# Reading a nanobody interface on a Tropheryma whipplei peroxiredoxin

A phenylalanine in a loop near the N-terminus is the most distinctive residue of this site on the thioredoxin-dependent peroxiredoxin from Tropheryma whipplei. The binder was a 117-residue nanobody (VHH), numbered sequentially rather than by an antibody scheme. Nothing was measured in a lab: every structure and every effect below was computed.

Target sequence: MGGIVSNQVLPKGSFAPDFELVDQNGATVVLSEVAAKKDVVLFFFPLAFSGICTDELIQVRDSLDSFKSFEVFALSVDSKFTLRAYSESQGFSFALLSDFWPHGGVAKQFGAFLEDVGVASRSTFIVGKDLKIKASFFSGIHEPRDFSEIRAALAS

Starting nanobody: QVQLAESGGGLVQPGGSLRLSCSASGGLDDYYETGWYRQAPGKQRELVASILSKNRGRTNYADSVKGRFTISRDNVEKRVYLEMNNLKPEDTAVYYCNAVTYGGVYWGQGTQVTVSS

Predicted complex (target, then binder):
Amino acid sequence: MGGIVSNQVLPKGSFAPDFELVDQNGATVVLSEVAAKKDVVLFFFPLAFSGICTDELIQVRDSLDSFKSFEVFALSVDSKFTLRAYSESQGFSFALLSDFWPHGGVAKQFGAFLEDVGVASRSTFIVGKDLKIKASFFSGIHEPRDFSEIRAALAS
Amino acid sequence: QVQLAESGGGLVQPGGSLRLSCSASGGLDDYYETGWYRQAPGKQRELVASILSKNRGRTNYADSVKGRFTISRDNVEKRVYLEMNNLKPEDTAVYYCNAVTYGGVYWGQGTQVTVSS
Repeated sequence: MGGIVSNQVLPKGSFAPDFELVDQNGATVVLSEVAAKKDVVLFFFPLAFSGICTDELIQVRDSLDSFKSFEVFALSVDSKFTLRAYSESQGFSFALLSDFWPHGGVAKQFGAFLEDVGVASRSTFIVGKDLKIKASFFSGIHEPRDFSEIRAALAS
Repeated sequence: QVQLAESGGGLVQPGGSLRLSCSASGGLDDYYETGWYRQAPGKQRELVASILSKNRGRTNYADSVKGRFTISRDNVEKRVYLEMNNLKPEDTAVYYCNAVTYGGVYWGQGTQVTVSS
């Protein structure tokens, strides 16, 4: 008797898979290296320039006090060039990481990749200095994040 | 496609022991991480224990189970085990094994563990 296998975001307490991605400027970001210095917030999002993505990332940009103790990254399958244009158009102060190739590879390891549409979900991970997930939240492609629960987790 | 199946759950008295087993398709070294999680009624699924495929098989335990539970793997039998000792009523939950792979995170169907006097 075999079990049914399904994807879900990695829950609280899990090891966060390490990754090495480039940001919108081509700078290398290694999760384990950043986390060793400062707790990290990862905002996965579907695609640059879409309405919900932009509203949410503007909300992050405009709420700096909530994130002052954290290193913040947003991640999508866009190329670094698209992410650069996006960041410049909106004045984002946090790094945007390109999960372009292998396509969605990092999102897949976090359980944050939507196979049927080929983009990341609106999932959020708070990663501690020990590389353990302190909190994780899922939102689908059509559902905005619940920032109240995210802010509560940042304050704990 | 990864297929996982749990076994070994059951009813046990406080202070008792159980051994959970998870069968996994393919070689265990092909996974980044395998582990055990649990979910009690009305609660969120939480980590119990996990073990990396690489990095000398580093383990991770929830504070509530340290010293009582041990995770291990057997590449010959393609199984991941959870040895559960000194069981307490608060350990009552459905226990799920998982695998983190390049292609995603996969879960089994779960096995019930009930600790009751």

Each variant was built on, and compared with, the best design so far. Mutations always refer to the nanobody.

## CDR3 and its neighboring loops

The first mutation was V105L in CDR3. The starting design had no reliable docking position, so V105 had no contacts to speak of. Under V105L, predicted affinity went up sharply, and this became the best design so far. L105 nestled against target L10, Q109 and G111 and made a backbone-to-backbone hydrogen bond with target K108. Leucine's extra reach probably let it fill this patch while its backbone paired with the target.

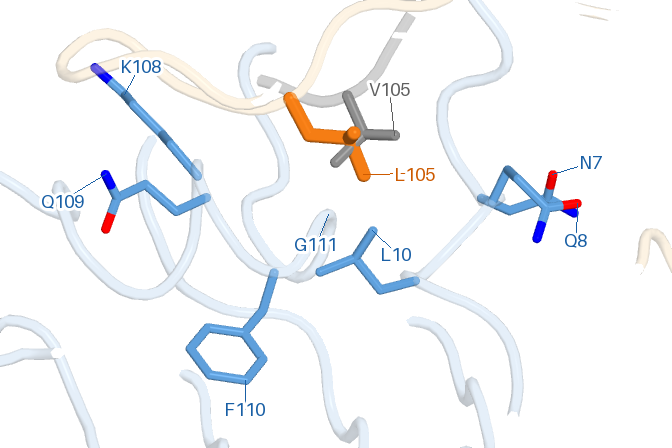
V105L near target L10, K108, Q109 and G111, with the old side chain gray, the new one orange and target residues blue. These views use one predicted model apiece and draw its polar contacts as dashes; the text counts only contacts that most of the models share.

Next came T59W+T101D. T59 in CDR2 had grazed target F15, and T101 in CDR3 had a backbone hydrogen bond to target Q109. I'd call the pair a loser for predicted binding. Both contacts survived, and binder R58 moved away from the like-charged target K132. Neither observation explained the drop, and I couldn't assign it to either mutation.

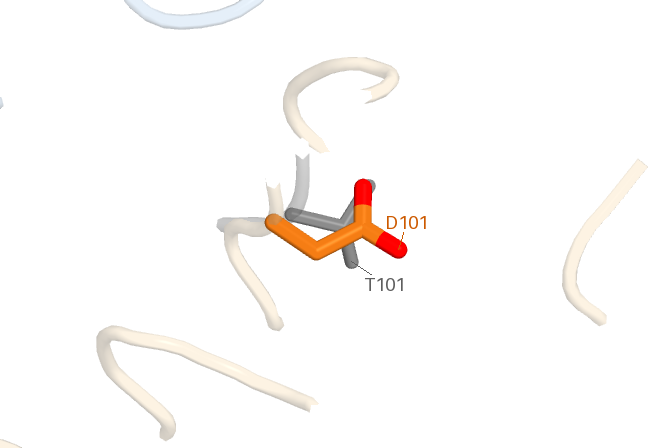
T101D, with no target residue close enough to draw.

E33Q removed the charge from a CDR1 glutamate that lay against target F15. Binding-wise, the variant was predicted to be essentially unchanged, and it wasn't kept. Q33 held that contact and added a hydrogen bond to the F15 backbone. Binder V100 gained target L10 while L105 lost Q109, so the gains and losses may have canceled.

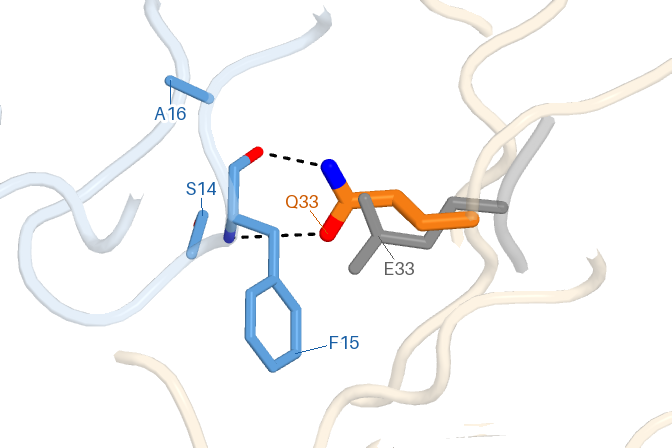
E33Q beside target S14, F15 and A16.

L105E put a carboxylate in place of the leucine lying on target L10, Q109 and G111. The computed call was strongly unfavorable. The variant no longer docked convincingly, probably because burying a charge against L10 meant shedding water with little in return.

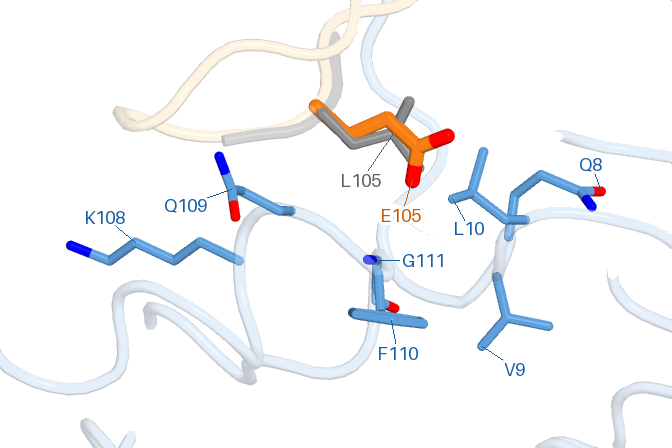
L105E laid onto the earlier design's pose, near target L10, K108, Q109 and G111.

## CDR2 and the stretch from 101 to 104

S50H+G103Y enlarged two small residues: S50 in CDR2 had brushed target F15, and G103 in CDR3 had brushed target K108. Under this pair, predicted affinity fell steeply. H50 pressed against target S14 and F15, and Y103 still only skimmed K108. Binder E33 and R58 both lost F15, and R58 also left K132. Histidine may have crowded its neighbors off the ring, though the tyrosine could have contributed.

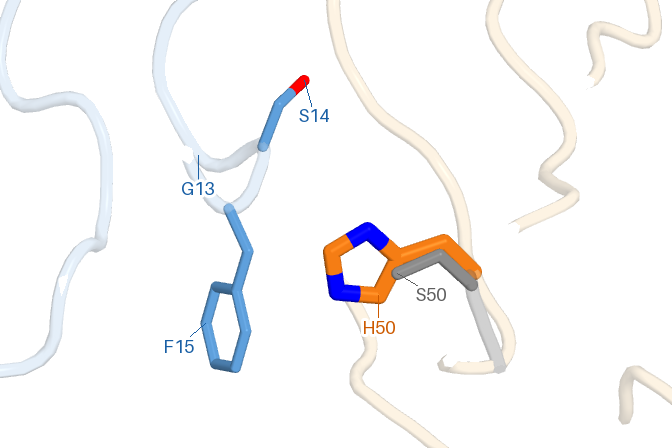
S50H next to target G13, S14 and F15.

T101Y replaced just the threonine whose backbone bonded to target Q109. I'd call it a heavy loser in the prediction. The hydrogen bond remained, so the contacts offered no explanation.

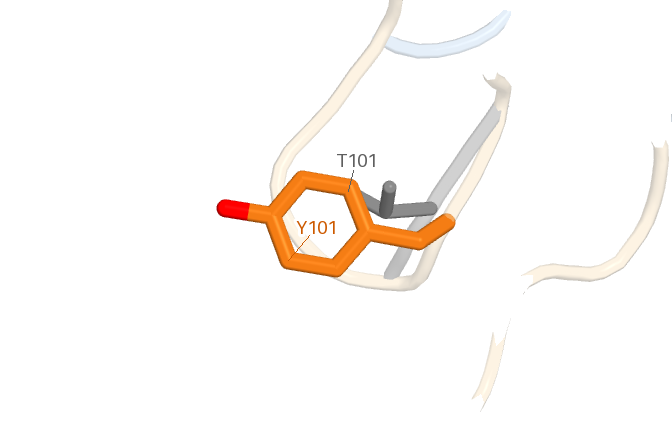
T101Y, with no target residue within drawing range.

In S50M+G104S, the old serine had lightly touched target F15, and the old glycine target K108 and Q109. Binding-wise, this variant was predicted to be badly impaired. M50 leaned on target S14 and F15, while S104 made only glancing contact with target G105, K108 and Q109. Binder E33 lost F15, L105 lost its backbone bond to K108, and framework W107 lost target P11. Crowding at 50 and a shifted CDR3 were both plausible causes.

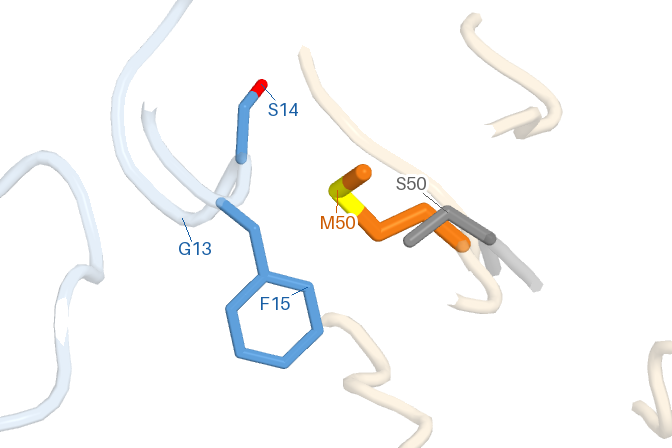
S50M next to target G13, S14 and F15.

T101A trimmed the threonine that bonded through its backbone to target Q109. The computed verdict was strongly unfavorable. That bond persisted again, though binder W107 slipped off target P11. Since both a larger and a smaller side chain fared poorly, I suspect threonine helped shape CDR3 itself.

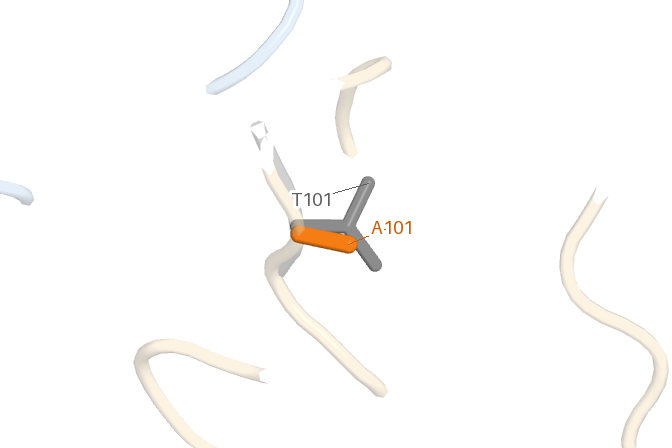
T101A, with no target residue near enough to show.

## Around target K108 and Q109

Y32F took the hydroxyl off a CDR1 tyrosine that just reached target Q109. Under Y32F, predicted affinity held steady, and the mutation wasn't kept. F32 made the same faint contact, so the hydroxyl seemed dispensable. Binder W107 lost target P11 here too, a warning against blaming other drops on that contact alone.

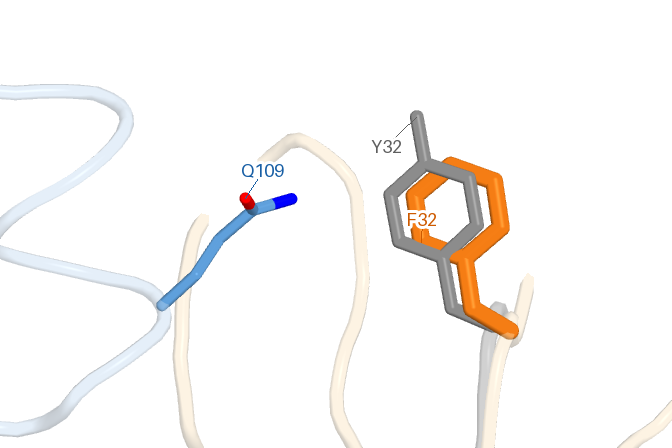
Y32F near target Q109.

L52G+G104R changed a CDR2 leucine resting on target F15 and the glycine skimming target K108 and Q109. I'd call it neutral for predicted binding, and the best design so far stayed. G52 had no lasting target contact, but R104 lay along target K108 and formed a salt bridge with target E115. Binder Y32 also picked up target P17, and R58 moved away from K132. The salt bridge may have offset the missing leucine, but neither mutation was tested alone.

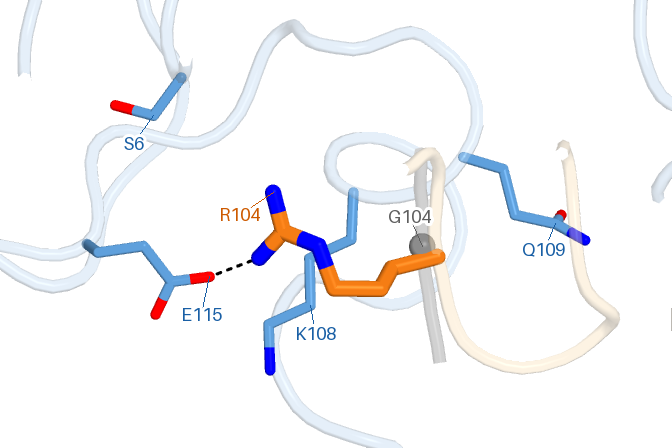
G104R among target S6, K108, Q109 and E115.

G103S+L105F altered the glycine grazing target K108 and the leucine seated on target L10, Q109 and G111. Binding-wise, the variant was predicted to be severely impaired, with no dependable pose left. The ring may have been too bulky for the patch, or the loop may have needed glycine's flexibility.

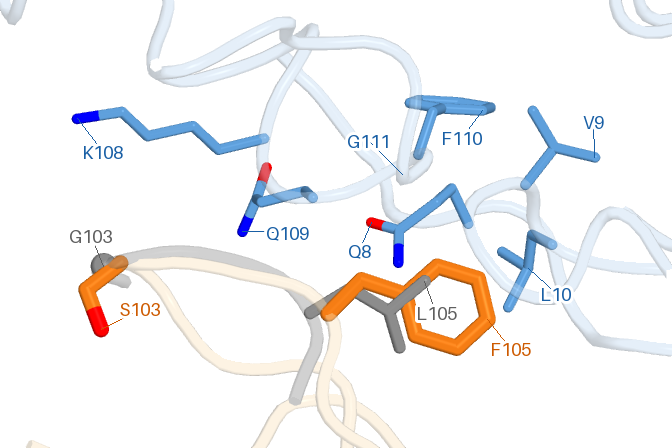
L105F and G103S by target L10, K108, Q109 and G111.

L105I swapped that same leucine, with its hold on target L10, Q109 and G111, for its isomer. The modelled effect on binding was strongly unfavorable. I105 kept those neighbors and added target F110, but the backbone bond to K108 disappeared. Framework R45 and W107 also let go of target Q8 and P11, respectively. Isoleucine and the original valine both branch at the beta carbon, so I'd infer that branching so near the backbone hindered its pairing with K108.

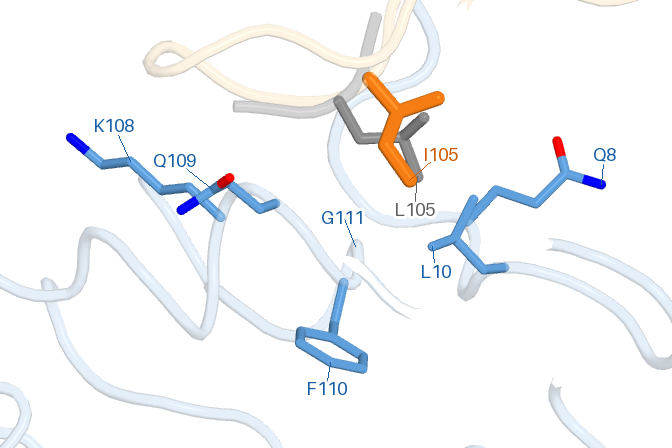
L105I against target L10, K108, Q109, F110 and G111.

S50R+G104A revisited the serine at the edge of target F15 and the glycine beside target K108 and Q109. Under these mutations, predicted affinity dropped a long way, and no trustworthy pose emerged. Crowding by arginine would fit the other results at 50, but alanine's share was unknown.

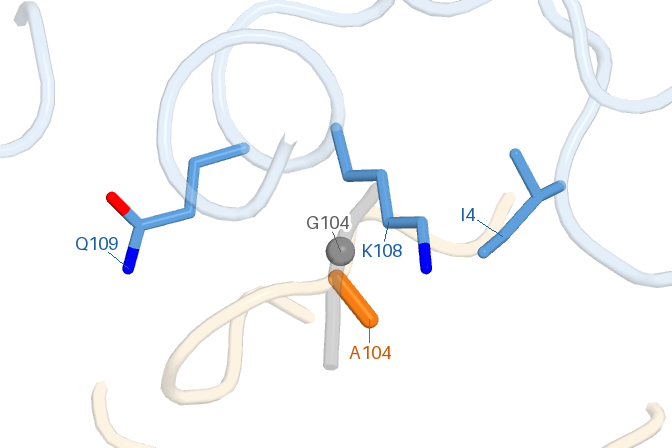
G104A near target I4, K108 and Q109.

G104H changed only that glycine, with its light touch on target K108 and Q109. I'd call it a big loser for computed binding. H104 gained no firmer contact, and binder W107 lost target P11. Perhaps a side chain here strained the loop unless it earned something back, as arginine may have done with E115.

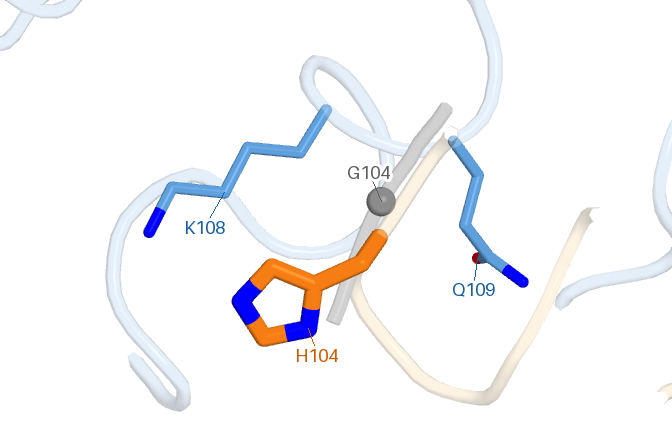
G104H beside target K108 and Q109.

## CDR1 and CDR2 around target F15

Y32L+E33Q combined two CDR1 mutations, where Y32 had grazed target Q109 and E33 had rested on target F15. Binding-wise, the variant was predicted to be improved, and it became the best design so far. L32 still only brushed Q109, while Q33 lay against F15 and hydrogen-bonded to its backbone. Binder S50 settled onto F15, and R58 gained a hydrogen bond to the backbone of target D130. E33Q alone had been neutral, so Y32L seemed to matter, either by itself or in combination. The smaller residue may have let the loops sit closer.

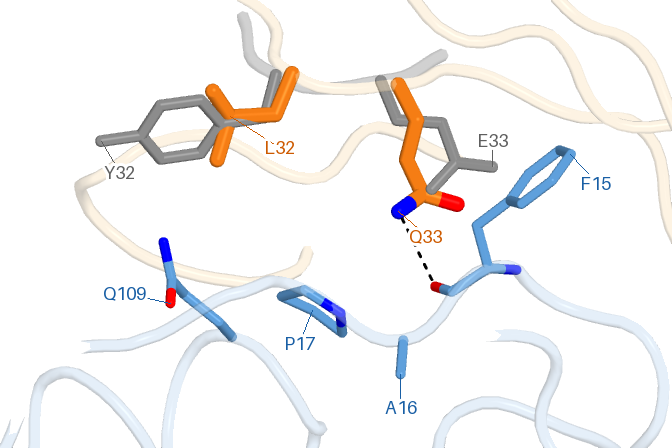
Y32L+E33Q with target F15, A16, P17 and Q109.

T59M replaced the threonine on the fringe of target F15. The computed call was neutral, and it wasn't kept. M59 stayed just as peripheral, so its longer side chain apparently found nothing useful to grip.

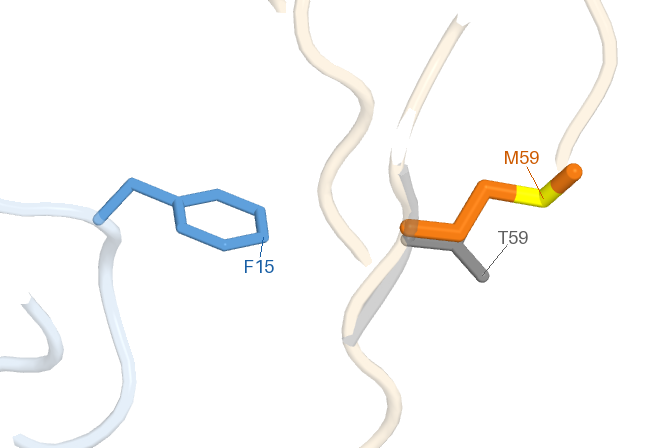
T59M near target F15.

R58K+G104L changed an arginine that lay on target F15, bonded to the D130 backbone and sat near K132, along with the glycine skimming target K108 and Q109. Under this pair, predicted affinity plunged, and the model found no convincing pose. Lysine lacks arginine's flat, hydrogen-bonding head, but G104H had shown that a change at 104 could do large damage by itself.

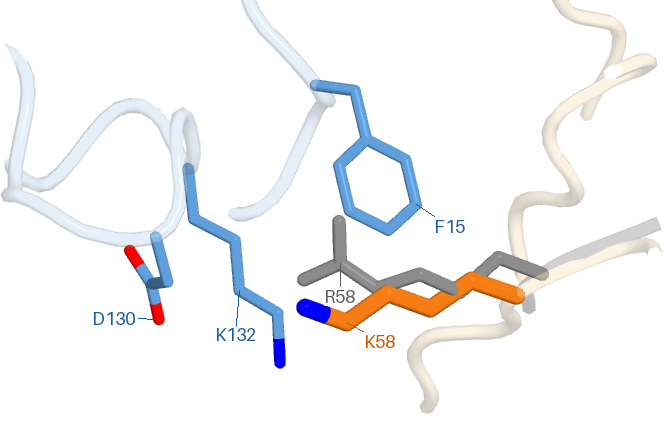
R58K near target F15, D130 and K132.

## What this target wants

The best design overall was V105L+Y32L+E33Q, predicted to bind far better than the start and with a confidently modelled interface.

Final nanobody: QVQLAESGGGLVQPGGSLRLSCSASGGLDDYLQTGWYRQAPGKQRELVASILSKNRGRTNYADSVKGRFTISRDNVEKRVYLEMNNLKPEDTAVYYCNAVTYGGLYWGQGTQVTVSS

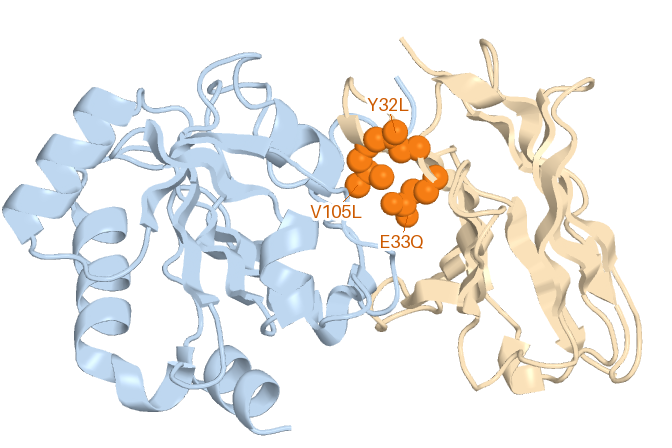
The final complex, with the target pale blue, the binder pale orange and side chains that differ from the start as orange spheres.

The predictions favored leucine at binder position 105, against target L10, Q109 and G111, with its backbone bonded to K108. Beta-branched or acidic residues there did poorly, as did phenylalanine in a double mutant. They also favored threonine at 101 and glycine at 104, although arginine reaching target E115 was tolerated alongside L52G. Glycine remained the safer choice at 103, which was only changed in pairs.

Target F15 was the other hub, surrounded by binder Q33, S50, L52, R58 and N60. Here the predictions favored leucine at 32 together with glutamine at 33. They supported keeping 50 small and 58 as arginine, though that evidence came only from double mutants.

The framework also contributed: Y37, R45, L47 and W107 covered target Q8, P11, G13 and S14, and N60 hydrogen-bonded to G13 and K132. These residues were never varied, nor was CDR3's V100, which met target L10, P17 and Q109. I'd leave them in place and avoid adding bulk merely to gain contacts, since the predictions favored a close fit around F15 and a CDR3 backbone able to pair with the target.